# Minibinder variants against a Spirosoma GCN5-related N-acetyltransferase

The target is a GCN5-related N-acetyltransferase from Spirosoma.

Target sequence: MVNHNLTYRKANISDVPNIVGLTLSAYHDYQAVLAPADWARMETNLANKSLFVELLGKAAAFVCEKDNQLAGVIFLVPKGNPTTIFPADWSYIRLLGVDPTYRGLGIGRKLTQLCVQHAQATSEIGVALHTSEFMNAARQMYEALGFKQDKELAPMYGKRYWLYKLNF

Starting binder: SMAEERLEELIEEFKELAREYKEGGGEDEVFIKMMRVKKKIEEIAEKYMSEERKLEAELFVSKIIQYAMSKYQV

Predicted structure:
């Protein structure tokens, strides 16, 4: 399969405006499945530049470019950054997004693999993530890469969410 | 100025709603009030404020949102 001239690189702070636009586009389809108030909450988070600035301060972030445009983004937060979801001794993925016009090119899979490879190279015990009942394509892709459902989380946005883990 | 005083009042109202939202369990009613106040802040900043003051207000609002929404991980 021809690679369609995809380029993968680390994200930097100057990417933030484009990352905001990308994630809003990538998550837009969920508007149809969330209650209006829950979509408004998700959209409010995704439109908020401070979210991405904070993540860049602690995470390894990868982007995919095609024709000088961002086509995908992913964040890997190293161990030592616990949340109510993620335990202190685990690294975790946040905010995988692939622009709808660039889907079907394996971008999400490659970005996730870059995170897994980085976690292995930095001596993490594994990679965690959370995903929801309505994120079917992402969930199938994670499972194909060997991620296993670990437990159900408290609901978010009115939907069921699960913690997934890939043990090394 | 009157516009600056109004902006400061709206920012304080937004901060209090954000605290209520985060501490009160994230109720829809409080979120809706927050978004209405956010819109008013944006409108007064766009209409009456310098670009520098508008950017400052936007940054404050962004940080307040991040605080309020911290439990809603995307």
């Amino acid at each position: 399969m021809v690679n369609h001239n995809l380029t993968y690189r680390k994200a930097n702070i100057s990417d933030v405006p484009n990352i905001v636009g990308l994630t809003l586009s990538a998550y837009h389809d969920y508007q149809a499945v969330l209650a209006p108030a829950d979509w408004a909450r998700m959209e409010t988070n995704l439109a908020n530049k401070s979210l991405f600035v904070e993540l860049l301060g602690k995470a390894a972030a990868f982007v995919c470019e095609k024709d000088n445009q961002l086509a995908g983004v992913i964040f890997l937060v190293p161990k030592g950054n616990p949340t109510t979801i993620f335990p202190a001794d685990w690294s975790y993925i946040r905010l995988l997004g692939v622009d709808p016009t660039y889907r079907g090119l394996g971008i999400g899979r490659k970005l996730t693999q870059l995170c897994v490879q980085h976690a292995q190279a930095t001596s993490e015990i594994g990679v965690a993530l959370h995903t929801s009942e309505f994120m079917n394509a992402a969930r199938q892709m994670y499972e194909a890469l060997g991620f296993k459902q670990d437990k159900e989380l408290a609901p978010m946005y009115g939907k069921r969410y699960w913690l997934y883990k890939l043990n090394f | 100025s009157m516009a600056e005083e109004r902006l400061e009042e709206l920012i304080e109202e937004f901060k209090e709603l954000a605290r209520e939202y985060k501490e009160g369990g994230g109720e829809d009613e409080v979120f809706i009030k927050m978004m209405r106040v956010k819109k008013k802040i944006e409108e007064i900043a766009e209409k009456y404020m310098s670009e520098e003051r508008k950017l400052e207000a936007e940054l404050f609002v962004s940080k307040i949102i991040q605080y309020a929404m911290s439990k809603y991980q995307v």

All structures and binding effects described here are inferred by computation, not observed in experiments.

## 1. K22V + S62G

How does K22V + S62G compare with the starting binder?

Predicted binding is much stronger. In the binder's third helix, G62 gives up serine's side-chain hydrogen bond to target N48 but keeps the backbone one, while binder E58 and L59 gain contact with target K49, E58 through a salt bridge. Glycine may let the helix settle closer. Position 22, in the first helix, has no consistent target contact either way, though this pairing cannot apportion the credit. The candidate becomes the incumbent, the design on which further mutations are made.

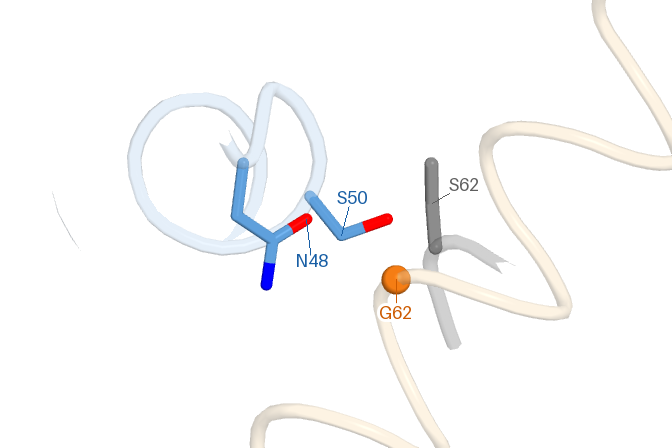
S62G beside target N48 and S50, with the old side chain in gray, the new residue in orange and the target's residues in blue. These views use one predicted model apiece and draw its polar contacts as dashes; a bond that most other predictions lack is treated as absent in the text.

## 2. E58T + V74N

What does E58T + V74N do to the incumbent?

Computed binding drops sharply, and neither mutation is kept. In the incumbent, E58 pairs with target K49, and the terminal V74 nestles against target M42, N45, L46, L95 and Y157. The candidate cannot be placed reliably, so its contacts are unknown. Threonine cannot form a salt bridge, and polar asparagine seems ill suited to a largely hydrophobic pocket; either could be responsible.

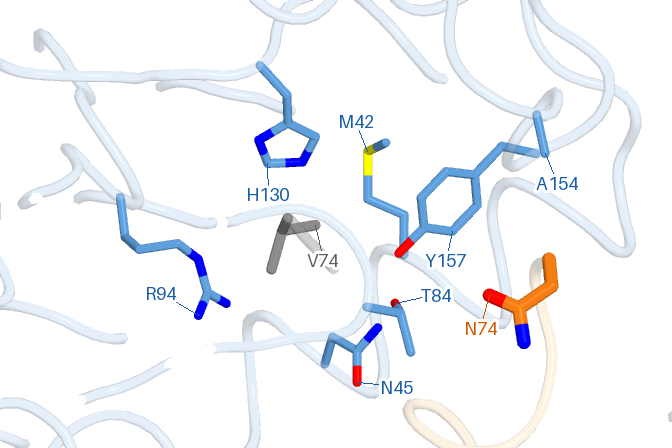
V74N laid onto the incumbent's pose, with target residues including M42, N45, R94 and Y157.

## 3. F60E + M69L

Is F60E + M69L expected to help or hurt?

It is expected to help, and becomes the incumbent. In the third helix, L69 retains methionine's contacts with target R41 and N45 and adds T44, suggesting that leucine fits this face of the target helix more snugly. Binder position 60 makes no lasting contact with either side chain. Leucine offers the more visible explanation, but it is not tested alone.

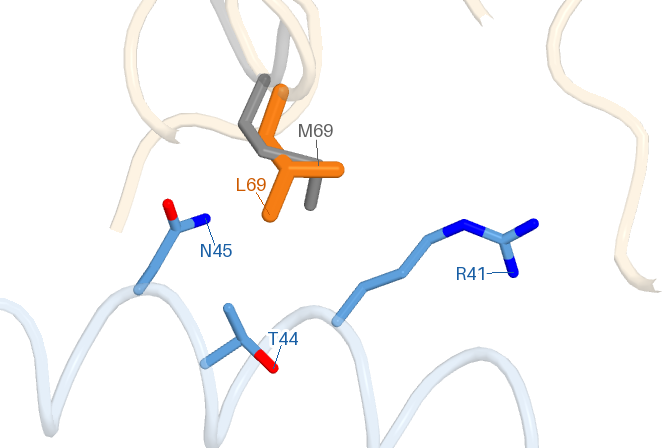
M69L with target R41, T44 and N45.

## 4. D28A + L55V

How does a candidate carrying D28A + L55V fare?

It is a far poorer predicted binder, so the incumbent stays. D28, in the binder's second helix, rests against target A37 and forms a salt bridge with R41; alanine only grazes them. Binder V74 also loses its backbone hydrogen bond to target R94, while gaining contact with M42. Since binder position 55 stays clear of the interface, the lost charge pair is the likelier cause.

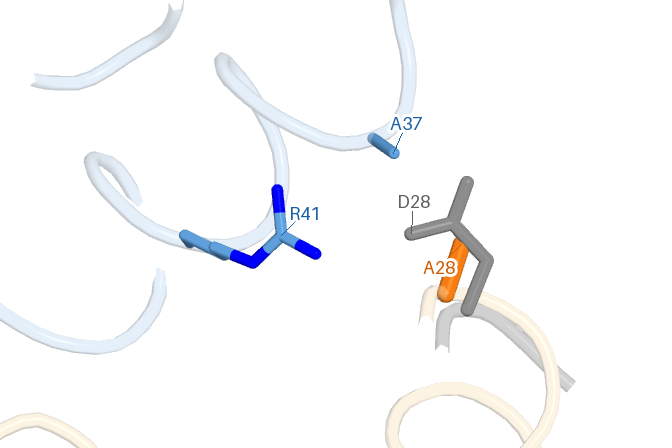
D28A with target A37 and R41.

## 5. D28W + Y72Q

What follows from combining D28W with Y72Q?

Predicted binding is much weaker, and the pair is dropped. No trustworthy complex emerges, so only the old contacts can guide an explanation. Tryptophan cannot replace the charge that D28 offers target R41. Y72, in the binder's tail, lies against target R41 and Y157 and makes backbone hydrogen bonds to N45 and Y157. Glutamine lacks the broad ring that may hold this tail in position.

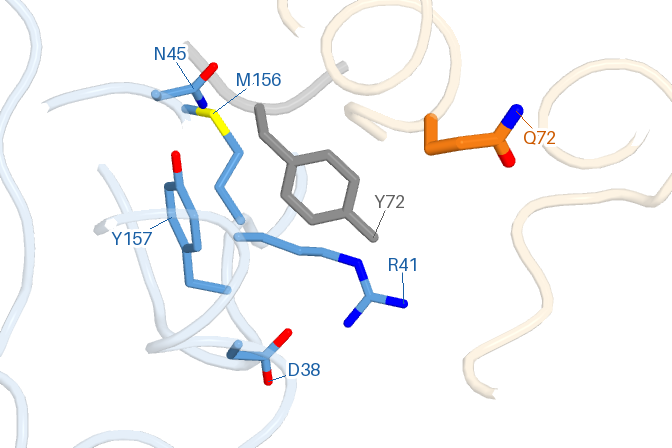
Y72Q overlaid on the incumbent's pose, near target D38, R41, N45, M156 and Y157.

## 6. F31L + I65N

Which way does computed binding move with F31L + I65N?

It goes down steeply, leaving the incumbent in place. Binder F31, in the second helix, covers target A40, R41 and T44, while I65 meets T44 from the third helix. How the candidate would sit is uncertain. A smaller side chain at 31 and a polar one at 65 plausibly erode the same nonpolar patch, but their shares cannot be separated.

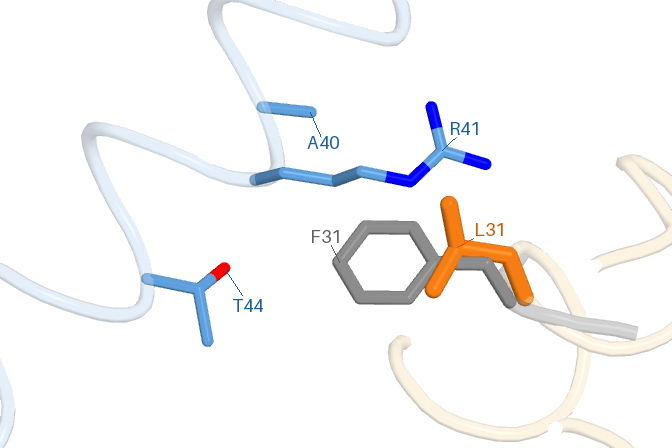
F31L superimposed on the incumbent's pose, with target A40, R41 and T44.

## 7. F31Q + K71Y

Does F31Q + K71Y make a better or poorer predicted binder?

A much poorer one, which is set aside without a dependable model of its complex. Glutamine puts a flexible, polar group where the ring of F31 meets target A40, R41 and T44. Binder K71, in the tail, only brushes target M156 and has little contact to lose. A second setback involving F31 points toward the ring, although the added tyrosine could also interfere.

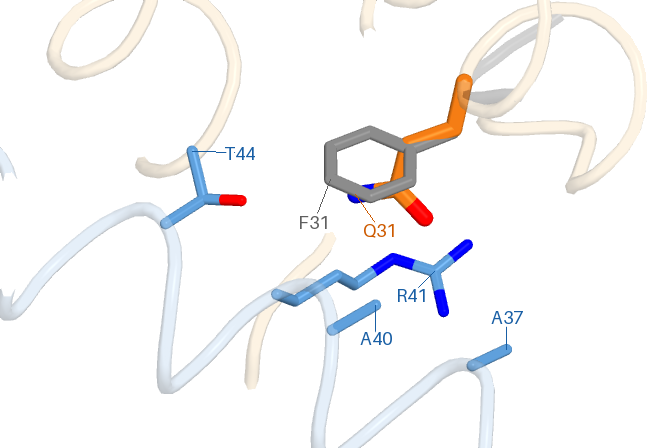
F31Q laid onto the incumbent's pose, beside target A37, A40, R41 and T44.

## 8. Q66E + V74I

What is the effect of Q66E + V74I?

Predicted binding is about the same, and the incumbent is retained. In the third helix, E66 trades glutamine's hydrogen bond to target E54 for bonds to S50 and the backbone of L51, but brings a negative charge near E54. Binder I74 stays in its pocket, touching target Y27 in place of Y157. Binder L59 loses its backbone hydrogen bond to target S50. Gains and losses may cancel.

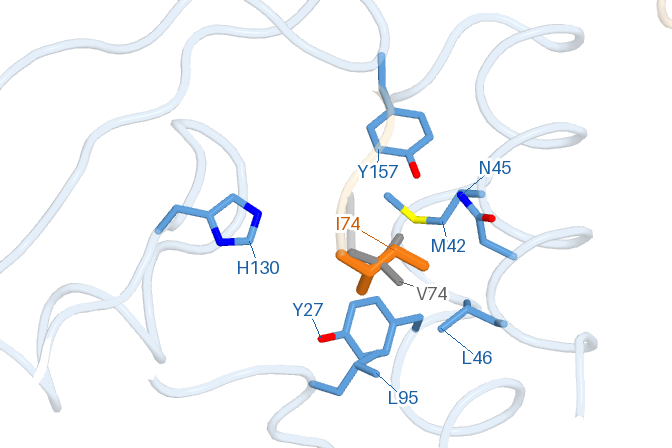
V74I among target residues including Y27, N45, L46, L95 and Y157.

## 9. L69V

What happens with L69V alone?

Computed binding falls a long way, so leucine stays. Binder L69 spans target R41, T44 and N45, whereas valine makes only glancing contact with N45. Both are hydrophobic, so that property is evidently not enough. Valine is shorter and branches next to the backbone, which probably leaves it unable to reach across the gap.

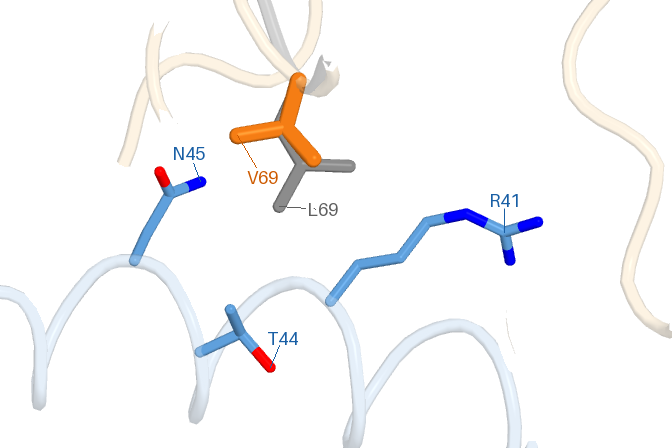
L69V opposite target R41, T44 and N45.

## 10. G62S

How does G62S, a return to the starting residue, compare with the incumbent?

Predicted binding is far weaker, and glycine is kept. Serine restores its side-chain hydrogen bond to target N48, yet the backbone bond between binder L59 and target S50 disappears. Even a small side chain may hold the helix away from the target, costing more than its hydrogen bond returns. This single mutation supports glycine as a major source of the first candidate's gain.

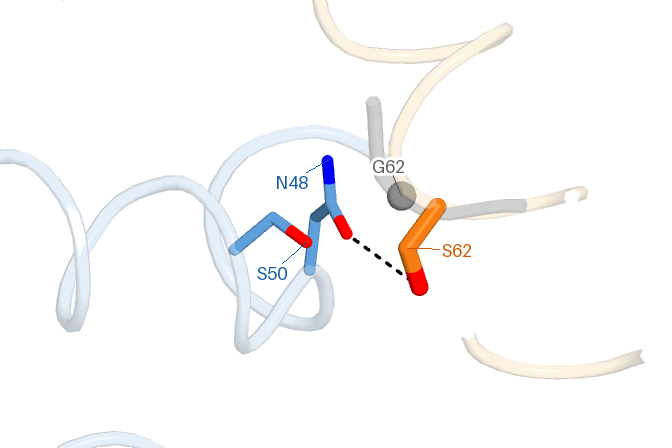
G62S with target N48 and S50.

## 11. L59D

Does L59D shift computed binding?

Hardly at all, and the incumbent stands. L59, in the third helix, leans on target K49 and makes a backbone hydrogen bond to S50, while aspartate just skims S50. The contacts do not explain why losing these interactions costs so little.

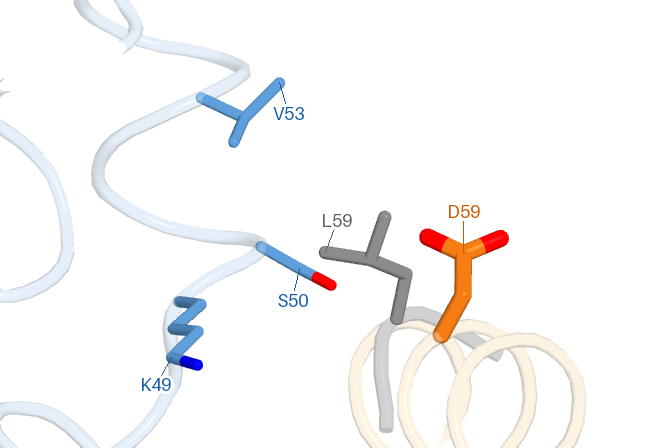
L59D near target K49, S50 and V53.

## 12. G62N

What is G62N expected to do?

It is expected to hurt badly and is not carried forward. Asparagine presses against target N48, but glycine's backbone hydrogen bond to that residue is gone, as is the one from binder L59 to target S50. With serine and asparagine both disfavored, the simplest inference is that this spot needs a close backbone approach that leaves little room for a side chain.

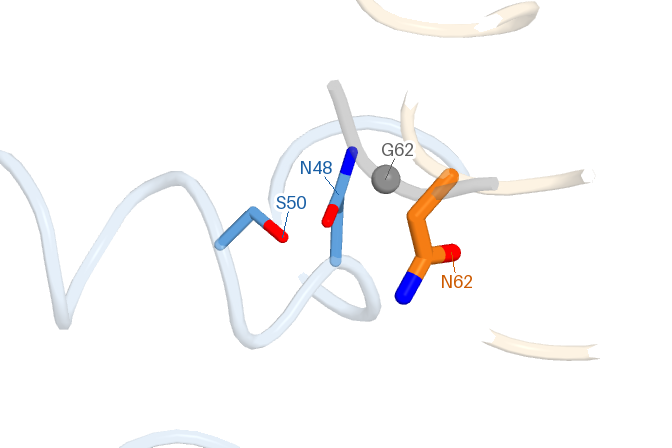
G62N next to target N48 and S50.

## 13. L59F

Where does L59F stand relative to the incumbent?

It is a comparable predicted binder, so L59 remains. Phenylalanine spreads over target K49, S50 and V53 without leucine's backbone hydrogen bond to S50. Binder G62 and Q66 now hydrogen-bond to S50 instead, though Q66 no longer nestles against it. Leucine, aspartate and phenylalanine all fare alike, suggesting a tolerant position where extra contact adds little.

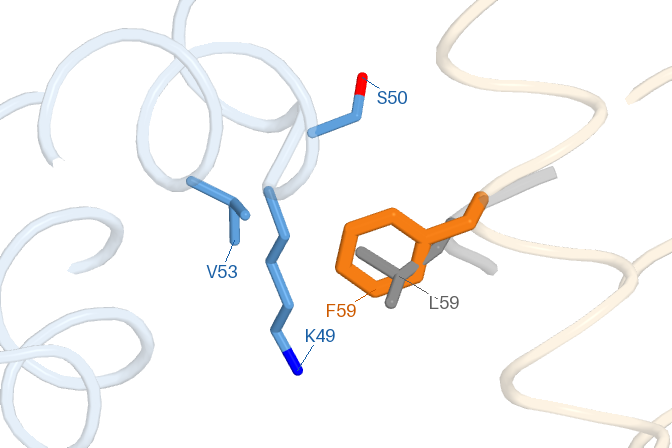
L59F alongside target K49, S50 and V53.

## 14. G26L + L69I

How does predicted binding respond to G26L + L69I?

It is weaker, and neither mutation is adopted. Position 26, in the loop after the binder's first helix, keeps its backbone hydrogen bond to target R41. Binder I69 still meets target T44 and N45 but loses R41. Isoleucine branches next to the backbone as valine does, so shape may again be the problem, although replacing a loop glycine could add strain of its own.

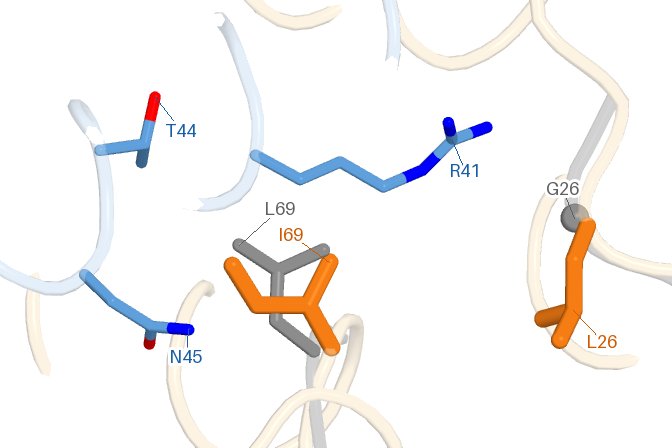
G26L + L69I with target R41, T44 and N45.

## 15. K15E

What does the charge reversal K15E do?

Computed binding is essentially unchanged, and the incumbent keeps K15. Neither lysine nor glutamate at this first-helix position touches the target consistently, which probably explains why the sign of the charge matters so little.

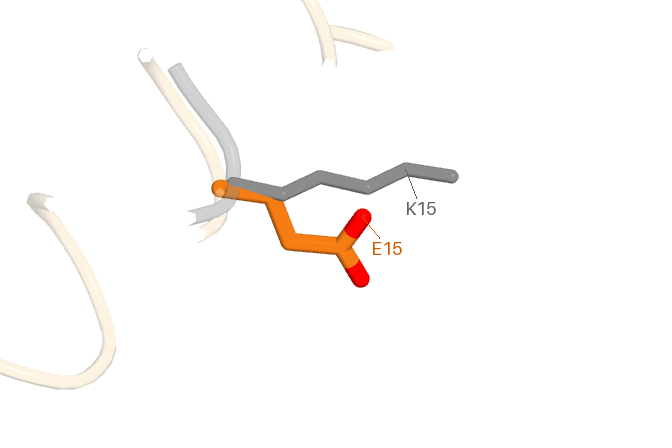
K15E on the binder, with no target residue near enough to be drawn.

## 16. F31D + Q66G

How does the pair F31D + Q66G perform?

Predicted binding is much weaker, and the candidate, whose placement is unresolved, is discarded. Aspartate substitutes a small charged group for the ring that covers target A40, R41 and T44. Glycine removes the side chain that meets target S50 and E54, and may loosen the binder's third helix. All three candidates lacking F31 fare poorly, but each carries a second mutation.

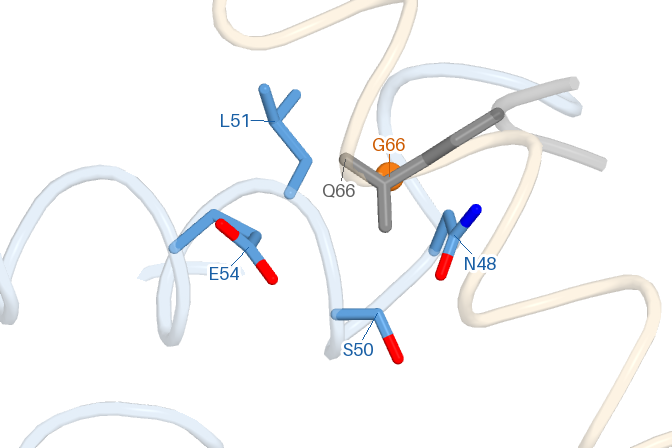
Q66G with target N48, S50, L51 and E54.

## 17. I32Y

What comes of I32Y?

Computed binding goes up, and the candidate becomes the incumbent. I32, in the second helix, has no regular contact with the target. Tyrosine reaches target A37, lying against it and hydrogen-bonding to its backbone, while binder V74 gains contact with target M42. A long aromatic side chain with a hydroxyl tip appears to extend the interface while leaving its established contacts in place.

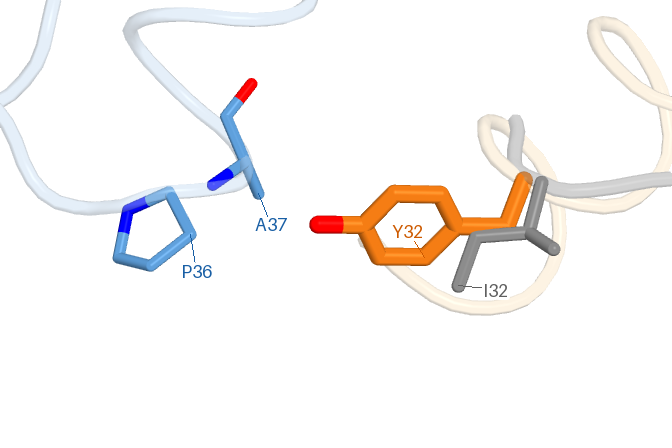
I32Y beside target P36 and A37.

## The final design and what the predictions favor

The best design overall is candidate 17, carrying K22V + I32Y + F60E + S62G + M69L. It is a far better predicted binder than the start, and its interface is modelled with confidence.

Final sequence: SMAEERLEELIEEFKELAREYVEGGGEDEVFYKMMRVKKKIEEIAEKYMSEERKLEAELEVGKIIQYALSKYQV

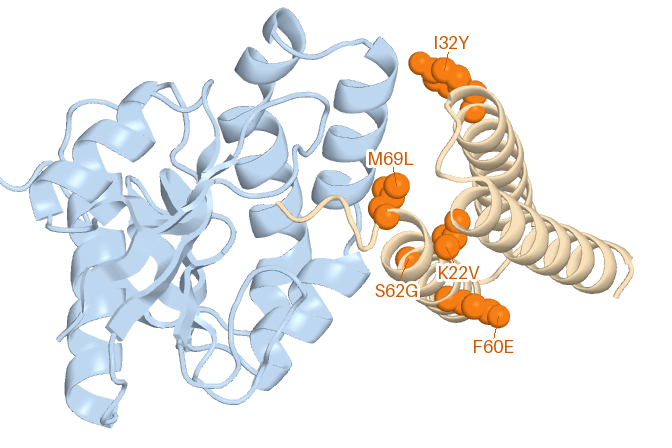
The whole final complex, with the target in pale blue, the binder in pale orange and side chains that differ from the start as orange spheres.

Along the target helix bearing A37, R41, T44 and N45, the predictions favor well-fitted nonpolar side chains flanked by polar partners. Single mutations support leucine over valine at binder position 69, apparently for its reach, and tyrosine at 32. Paired mutations suggest, less firmly, keeping an aromatic F31, a hydrophobic I65 and an acidic D28 opposite target R41. Binder Y21 and the backbone of G26 also hydrogen-bond to that arginine.

Beside target N48, the predictions strongly favor glycine at binder position 62. In the tail, they point to an aromatic Y72 against target R41 and Y157, and a hydrophobic residue such as valine or isoleucine at 74 near target L46 and L95, again on evidence from pairs. Binder positions 15 and 59 tolerate the changes tried.

The changes to avoid, by these predictions, are adding a side chain at 62, shortening the one at 69 and, probably, removing the charge at 28 or making the nonpolar contacts polar. An extra hydrogen bond or a broader contact does not by itself strengthen predicted binding; its value seems to depend on whether the surrounding fit survives.